Minibinder substitutions against a Cyanovirin-N domain-containing protein

The target is a Cyanovirin-N domain-containing protein from Hypocreales.

Target sequence: MAIRTAVILSLIGSTFAQISRSCVDIALDSATNVLSAKCTPADHSAAVPTSLDLNLCIGYDGTQLTATRPGNFGTSCSGCSLYTGPDPWYSTEVYWISCTCTGQSAASTINLEVASAHQYITNNNGKLTC

Starting binder sequence: MTLLERVKELDPADYDRVIDLAANGTEDEFRAEFYSMAQRVHSSGEFTREEIVEIFEEFKEIRREALAQ

The predicted pose of the binder on its target:
């Protein structure tokens, strides 16, 4: 009964884990590279505030932003802004950042929510994680 | 000039890698290179949102056609 339902929900958490689907007030502090949001916990209670230092999740390899833990991209990149656009594979609207990074005249961008078709930065029971 | 020709002009070696992996790569190999190319398309500032969506669909179609062989 209820216990079995709770176990099933924890196994299905990956679909609810998408921050574009389960979080609101998603914002980037460009001075600190801290991502903030209010995210709904797995039990569907009221959304709770959470934050994540993107330096823990994102790196820079000299040409592109990368999904790297920890990545410390802030040592090479600045002027980051948050925007939405389609995920290349799933076509759903997801969050991206665009930054100015050393060695590049054009913006450097990365999809925050999906890396190589796998969930990356997620809502883990109300907490932004990578 | 077609959208894919414009994508190839951004980085011809990367384009050739994505095409090769669409035909010959595992799912993981193709997806990784596809996401790297998609990131460059976004970063270039040379495409509209509508063009970006079409580019992604064309590469996925190339993969689907290759897998049907």
């Amino acid at each position: 009964m209820a216990i079995r339902t709770a176990v099933i929900l924890s196994l299905i958490g990956s679909t609810f884990a998408q921050i574009s689907r389960s979080c609101v007030d998603i914002a980037l502090d460009s001075a600190t590279n801290v991502l903030s949001a209010k995210c709904t916990p797995a039990d569907h209670s009221a959304a709770v505030p959470t934050s994540l230092d993107l330096n823990l999740c994102i790196g820079y390899d000299g040409t592109q932003l990368t999904a790297t833990r920890p990545g410390n991209f802030g040592t090479s990149c600045s002027g980051c802004s948050l925007y939405t656009g389609p995920d290349p594979w799933y076509s759903t609207e997801v969050y991206w950042i665009s930054c100015t990074c050393t060695g590049q005249s054009a913006a450097s961008t990365i999809n925050l929510e999906v890396a190589s078709a796998h969930q990356y930065i997620t809502n883990n029971n109300g907490k932004l994680t990578c | 000039m077609t959208l894919l020709e414009r994508v190839k002009e951004l980085d011809p070696a990367d384009y050739d890698r994505v095409i090769d992996l669409a035909a010959n790569g595992t799912e993981d190999e193709f997806r990784a290179e596809f996401y790297s190319m998609a990131q460059r398309v976004h970063s270039s500032g040379e495409f509209t949102r509508e063009e970006i969506v079409e580019i992604f669909e064309e590469f996925k179609e190339i993969r689907r056609e290759a897998l049907a062989q």

All structures and binding effects here are inferred by computation rather than observed in experiments.

Is a design with F to V at position 56 a stronger or weaker binder than the starting sequence, our baseline?

Result: Weaker, by prediction. F56, in the binder's fourth helix, rests against target P88. Valine still touches P88 and adds target W89, but two hydrogen bonds disappear: binder E57 to target S91, and binder K60 to the P88 backbone. The smaller side chain may let the helix settle differently.

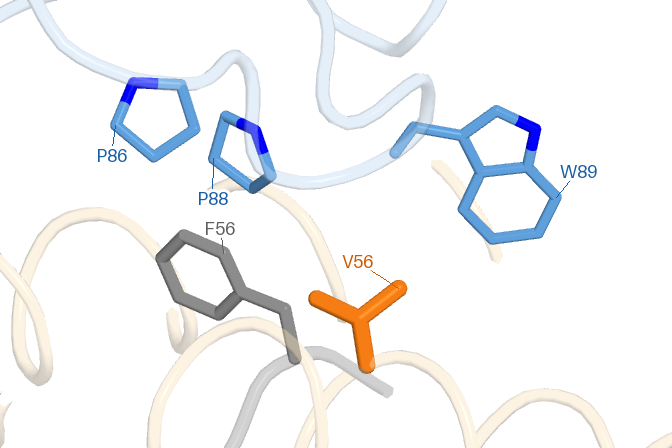
F to V at position 56, with the old side chain gray, the new one orange and target P86, P88 and W89 blue. Each close-up shows one of several predicted models, with close polar atoms joined by dashes; the discussion ignores those that don't recur across predictions.

What happens to binding when the binder carries both F to V at position 56 and K to I at position 60?

Result: Predicted binding deteriorates sharply. The binder can no longer be placed reliably. In the baseline, its K60 lies against target W89 and hydrogen bonds to the backbone of P88 and W89. Isoleucine's side chain cannot make those bonds, which plausibly compounds the cost of valine.

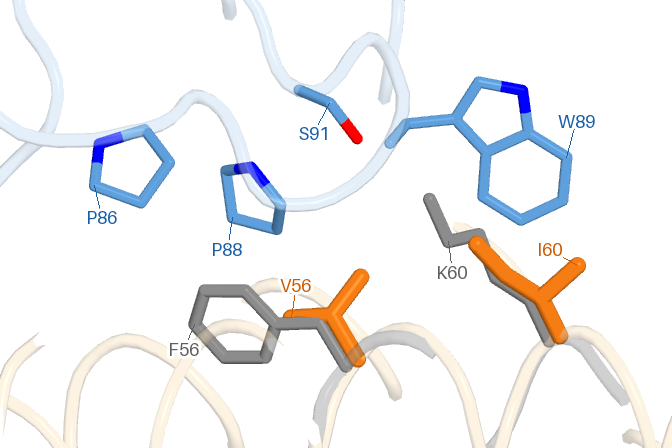
F to V at position 56 and K to I at position 60, overlaid on the baseline beside target P86, P88, W89 and S91.

Is Q to R at position 39 an improvement over the baseline?

Result: No, it is predicted to be on par, and glutamine stays. Q39, in the binder's third helix, hydrogen bonds to the backbone of target L65 and T109. Arginine keeps the first bond and trades the second for one to target Q64. Binder H42 gains a bond to target Y83 while binder S43 loses its bonds to T109, so gains and losses may cancel.

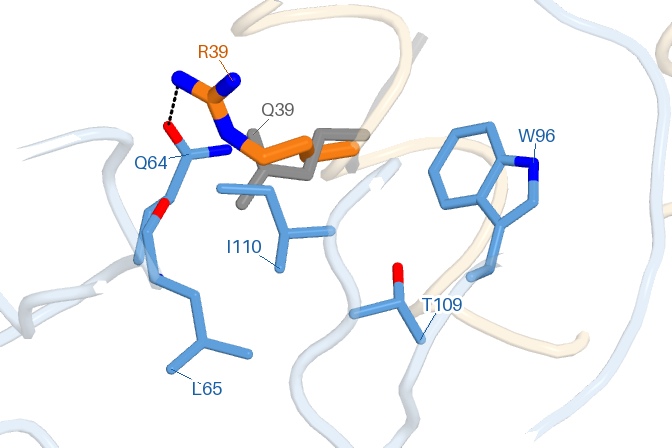
Q to R at position 39, with target Q64, L65, T109 and I110.

Does Y to W at position 35, together with H to S at position 42, hurt or help binding?

Result: It hurts greatly in the prediction, leaving no dependable bound arrangement. Binder Y35 ordinarily hydrogen bonds to target D87 amid P88, W89, V114, S116 and A117, while binder H42 leans on target W96. Tryptophan is bulkier and lacks the hydroxyl, and serine has little reach. Either could be responsible.

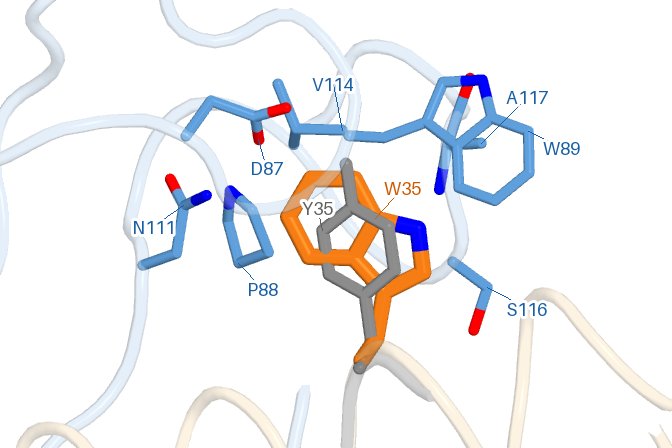
Y to W at position 35, overlaid on the baseline among target D87, P88, W89 and V114.

Does E to L at position 57 make a stronger or weaker binder?

Result: Weaker, as modelled. Glutamate hydrogen bonds to target S91, whereas leucine finds no lasting partner. New contacts elsewhere, including binder F56 with target D87, do not compensate, suggesting that this spot suits a polar side chain.

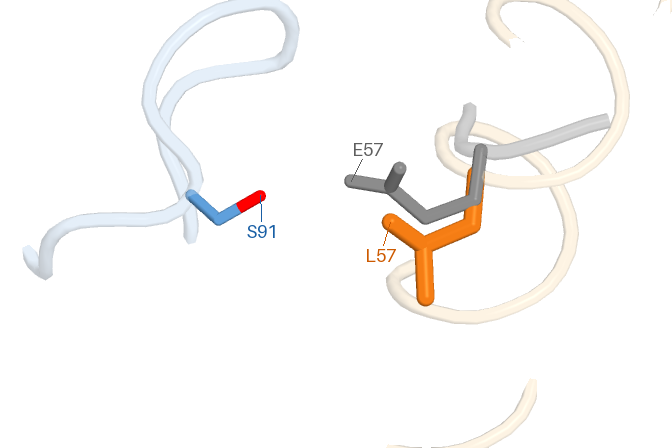
E to L at position 57, with target S91.

What happens to binding with F to R at position 30?

Result: Binding is expected to deteriorate. Phenylalanine sits against target W89, which arginine only grazes. Binder S36 also loses its hydrogen bonds to target Q64, although some contacts form elsewhere. A flexible, charged side chain probably covers the tryptophan ring less well.

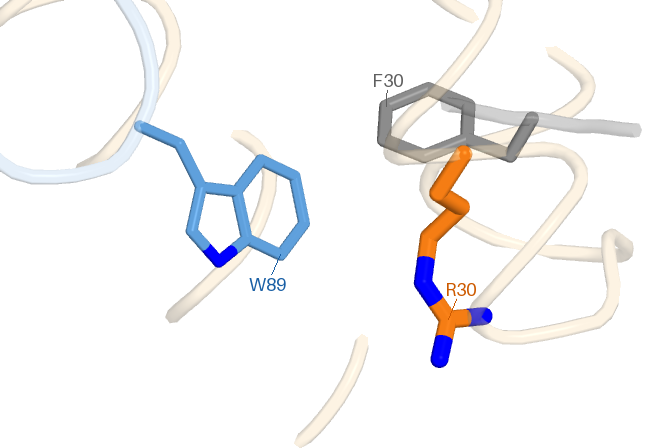
F to R at position 30, with target W89.

Is R to K at position 49 an improvement?

Result: Yes, a predicted improvement, and this design becomes the baseline. Both side chains form a salt bridge with target E93. The gains lie nearby: binder H42 bonds to target Y83 and touches G85, and binder I52 meets target P86. The shorter lysine may allow a closer fit while preserving the charge pair.

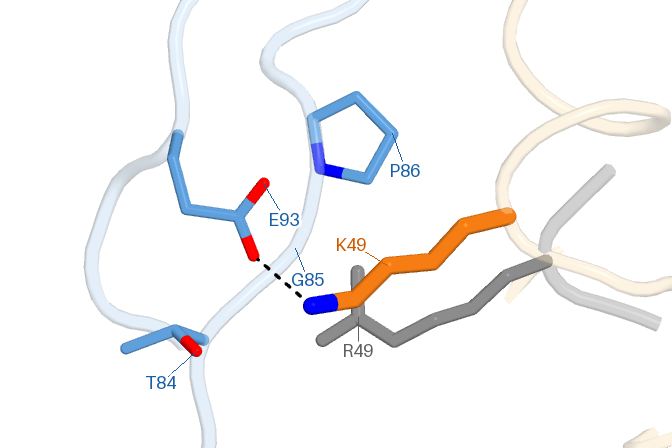
R to K at position 49, with target T84, G85, P86 and E93.

Does S to V at position 43 hurt or help?

Result: It hurts predicted binding. Serine hydrogen bonds to the backbone of target A107 and T109 and to the T109 side chain. Valine touches the same stretch but has no hydroxyl to offer, and binder Y35 also loses its bond to target D87. Nonpolar contact seems a poor exchange here.

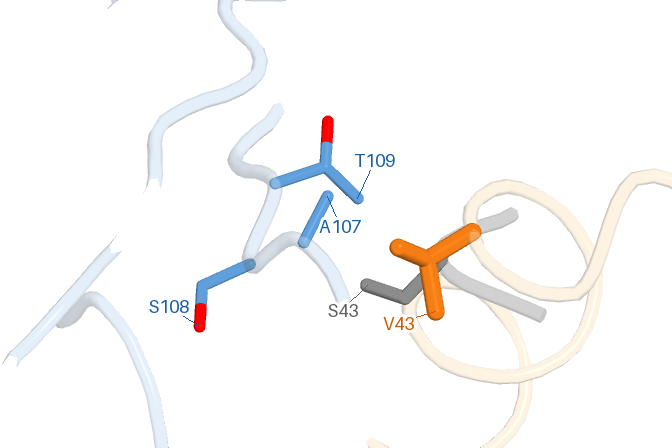
S to V at position 43, with target A107, S108 and T109.

Is a design with A to K at position 38 and K to H at position 49 stronger or weaker?

Result: Much weaker by prediction, and its placement is uncertain. In the baseline, binder A38 sits against target P88, where a long, charged lysine may not fit. Histidine, short and mostly neutral, is also unlikely to preserve the salt bridge to target E93. This design cannot separate the two effects.

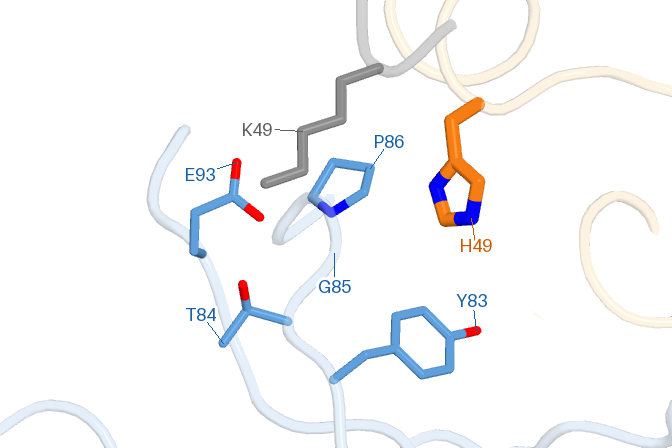
K to H at position 49, overlaid on the baseline near target T84, P86 and E93.

What happens to binding with F to L at position 34?

Result: Modelled binding improves, and leucine joins the baseline. Phenylalanine touches target P88 and W89, leucine only W89. However, binder E27 now reaches W89, and binder R31 hydrogen bonds to target Y90. A smaller hydrophobic residue may seat the helix better against this loop, even though binder K60 loses its bond to the P88 backbone.

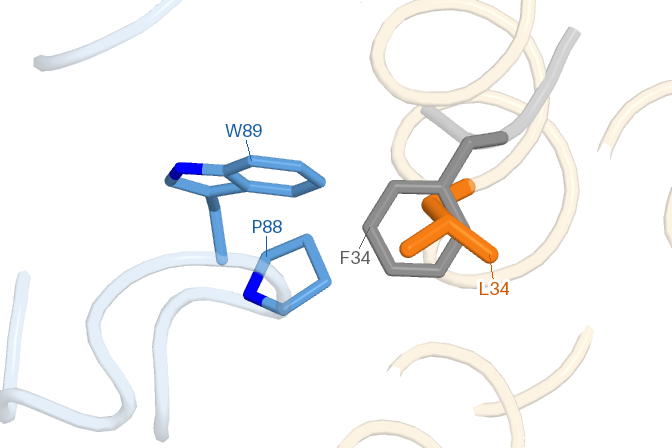
F to L at position 34, with target P88 and W89.

Is R to A at position 31, combined with R to K at position 40, an improvement?

Result: Yes, a computed improvement, and both substitutions are carried forward. Alanine gives up arginine's contacts with target Y90 and A117, keeps W89 and adds S116. Binder K60 regains its bond to the target P88 backbone. Position 40 merely brushes target Q64 before and after, but neither substitution is tested alone, so the credit belongs to the pair.

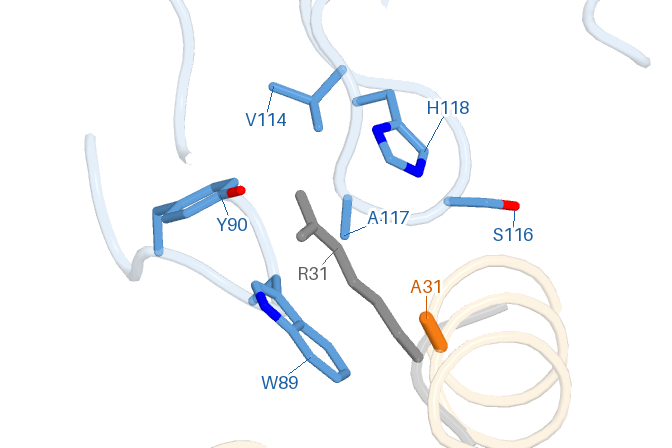
R to A at position 31, with target W89, Y90, S116 and A117.

Does F to I at position 30 hurt or help?

Result: Neither, by prediction, so phenylalanine stays. Both residues lie against target W89, suggesting that hydrophobic surface is enough here without an aromatic ring.

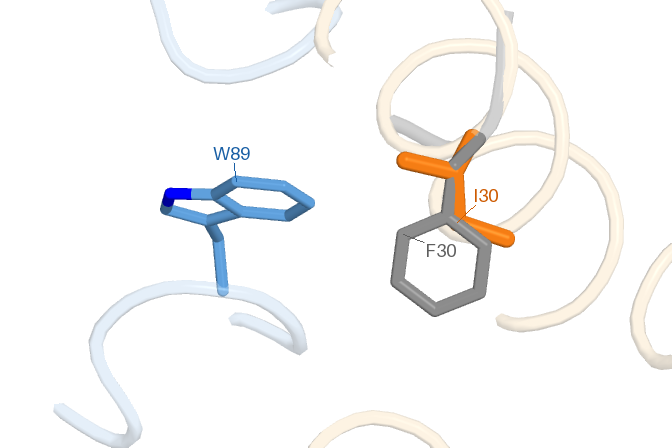
F to I at position 30, with target W89.

Is a design with A to M at position 38 and K to R at position 49 stronger or weaker?

Result: Far weaker as computed, with no convincing complex. Binder K49 in the baseline hydrogen bonds to target T84, touches P86 and pairs with E93. Arginine may disturb that network, but earlier designs dock with it in place. Crowding of target P88 by methionine is therefore a plausible, unproven cause.

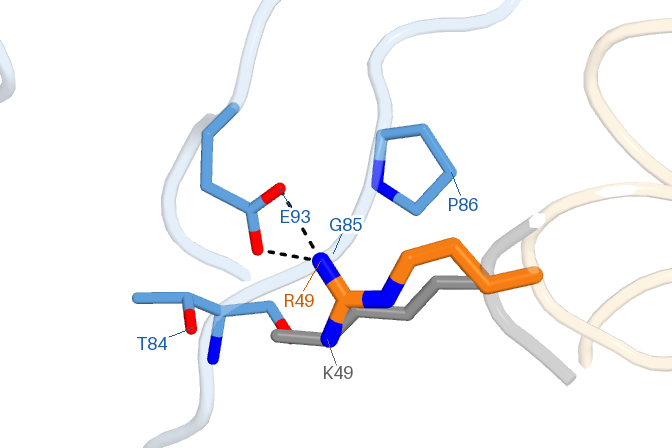
K to R at position 49, overlaid on the baseline near target T84, P86 and E93.

What happens to binding with A to Y at position 38?

Result: Predicted binding deteriorates severely, and no clear docking emerges. This time the alanine facing target P88 is the only residue changed. Lysine, methionine and tyrosine differ in chemistry but are all much larger than alanine, so lack of room is the simplest inference for all three designs.

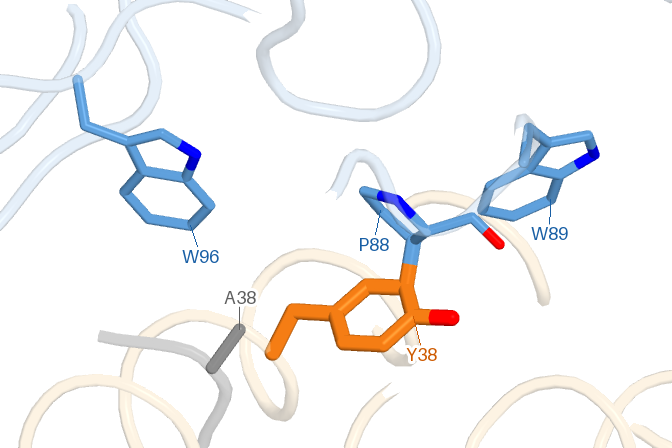
A to Y at position 38, overlaid on the baseline beside target P88, W89 and W96.

Is Q to Y at position 39, together with S to W at position 43, an improvement?

Result: No, it is a large predicted step backward. Tyrosine touches target T109 and tryptophan touches target A107, but the original hydrogen bonds to L65, T109 and A107 vanish. So do those from binder S36 to target Q64 and binder H42 to target Y83. The two rings together appear to disrupt a polar network.

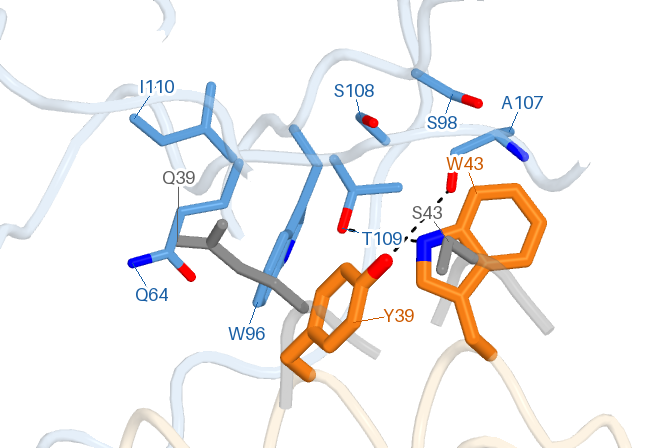
Q to Y at position 39 and S to W at position 43, with target Q64, A107, T109 and I110.

Does F to Y at position 30 hurt or help?

Result: Neither; modelled binding stays about level and the baseline is unchanged. Tyrosine keeps the contact with target W89, and its hydroxyl gains no bond to the target.

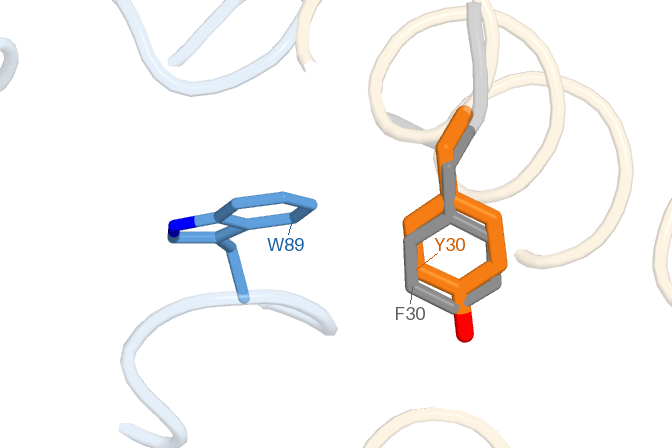
F to Y at position 30, with target W89.

The best design overall carries R to A at position 31, F to L at position 34, and R to K at positions 40 and 49. It is predicted to bind far better than the start, with a confidently modelled interface.

Final binder sequence: MTLLERVKELDPADYDRVIDLAANGTEDEFAAELYSMAQKVHSSGEFTKEEIVEIFEEFKEIRREALAQ

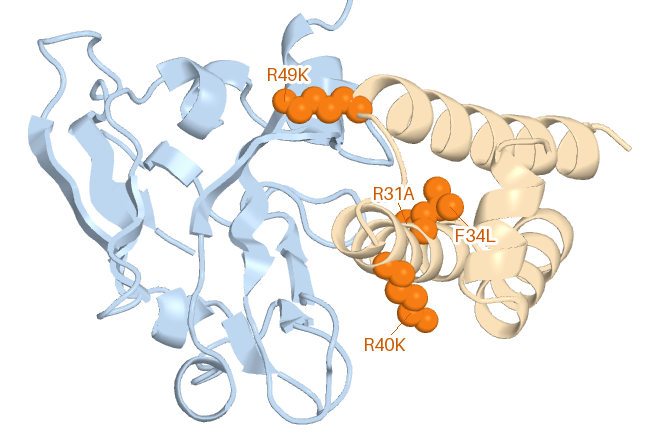
The whole final complex, with the target pale blue, the binder pale orange and side chains that differ from the start as orange spheres.

What does this target want from a binder? The predictions favor two helices fitted closely around the target's P88 and W89. On the binder, that means hydrophobic surface at position 30 (F, I or Y), leucine at 34, a small alanine at 38 and phenylalanine over valine at 56. Alanine at 31 and lysine at 40 are favored as a pair. Binder Y35 and H42, which bond to target D87 and Y83, look worth keeping, though they are only changed together.

Around that core, the predictions favor polar partners: binder Q39 and S43 for the target backbone at L65, T109 and A107, binder K49 for target T84 and E93, binder E57 for target S91, and binder K60 for the backbone of target P88 and W89. They disfavor bulk at position 38, arginine at 30, paired aromatic rings at 39 and 43, and nonpolar replacements for the hydrogen-bonding side chains at 43, 57 and probably 60.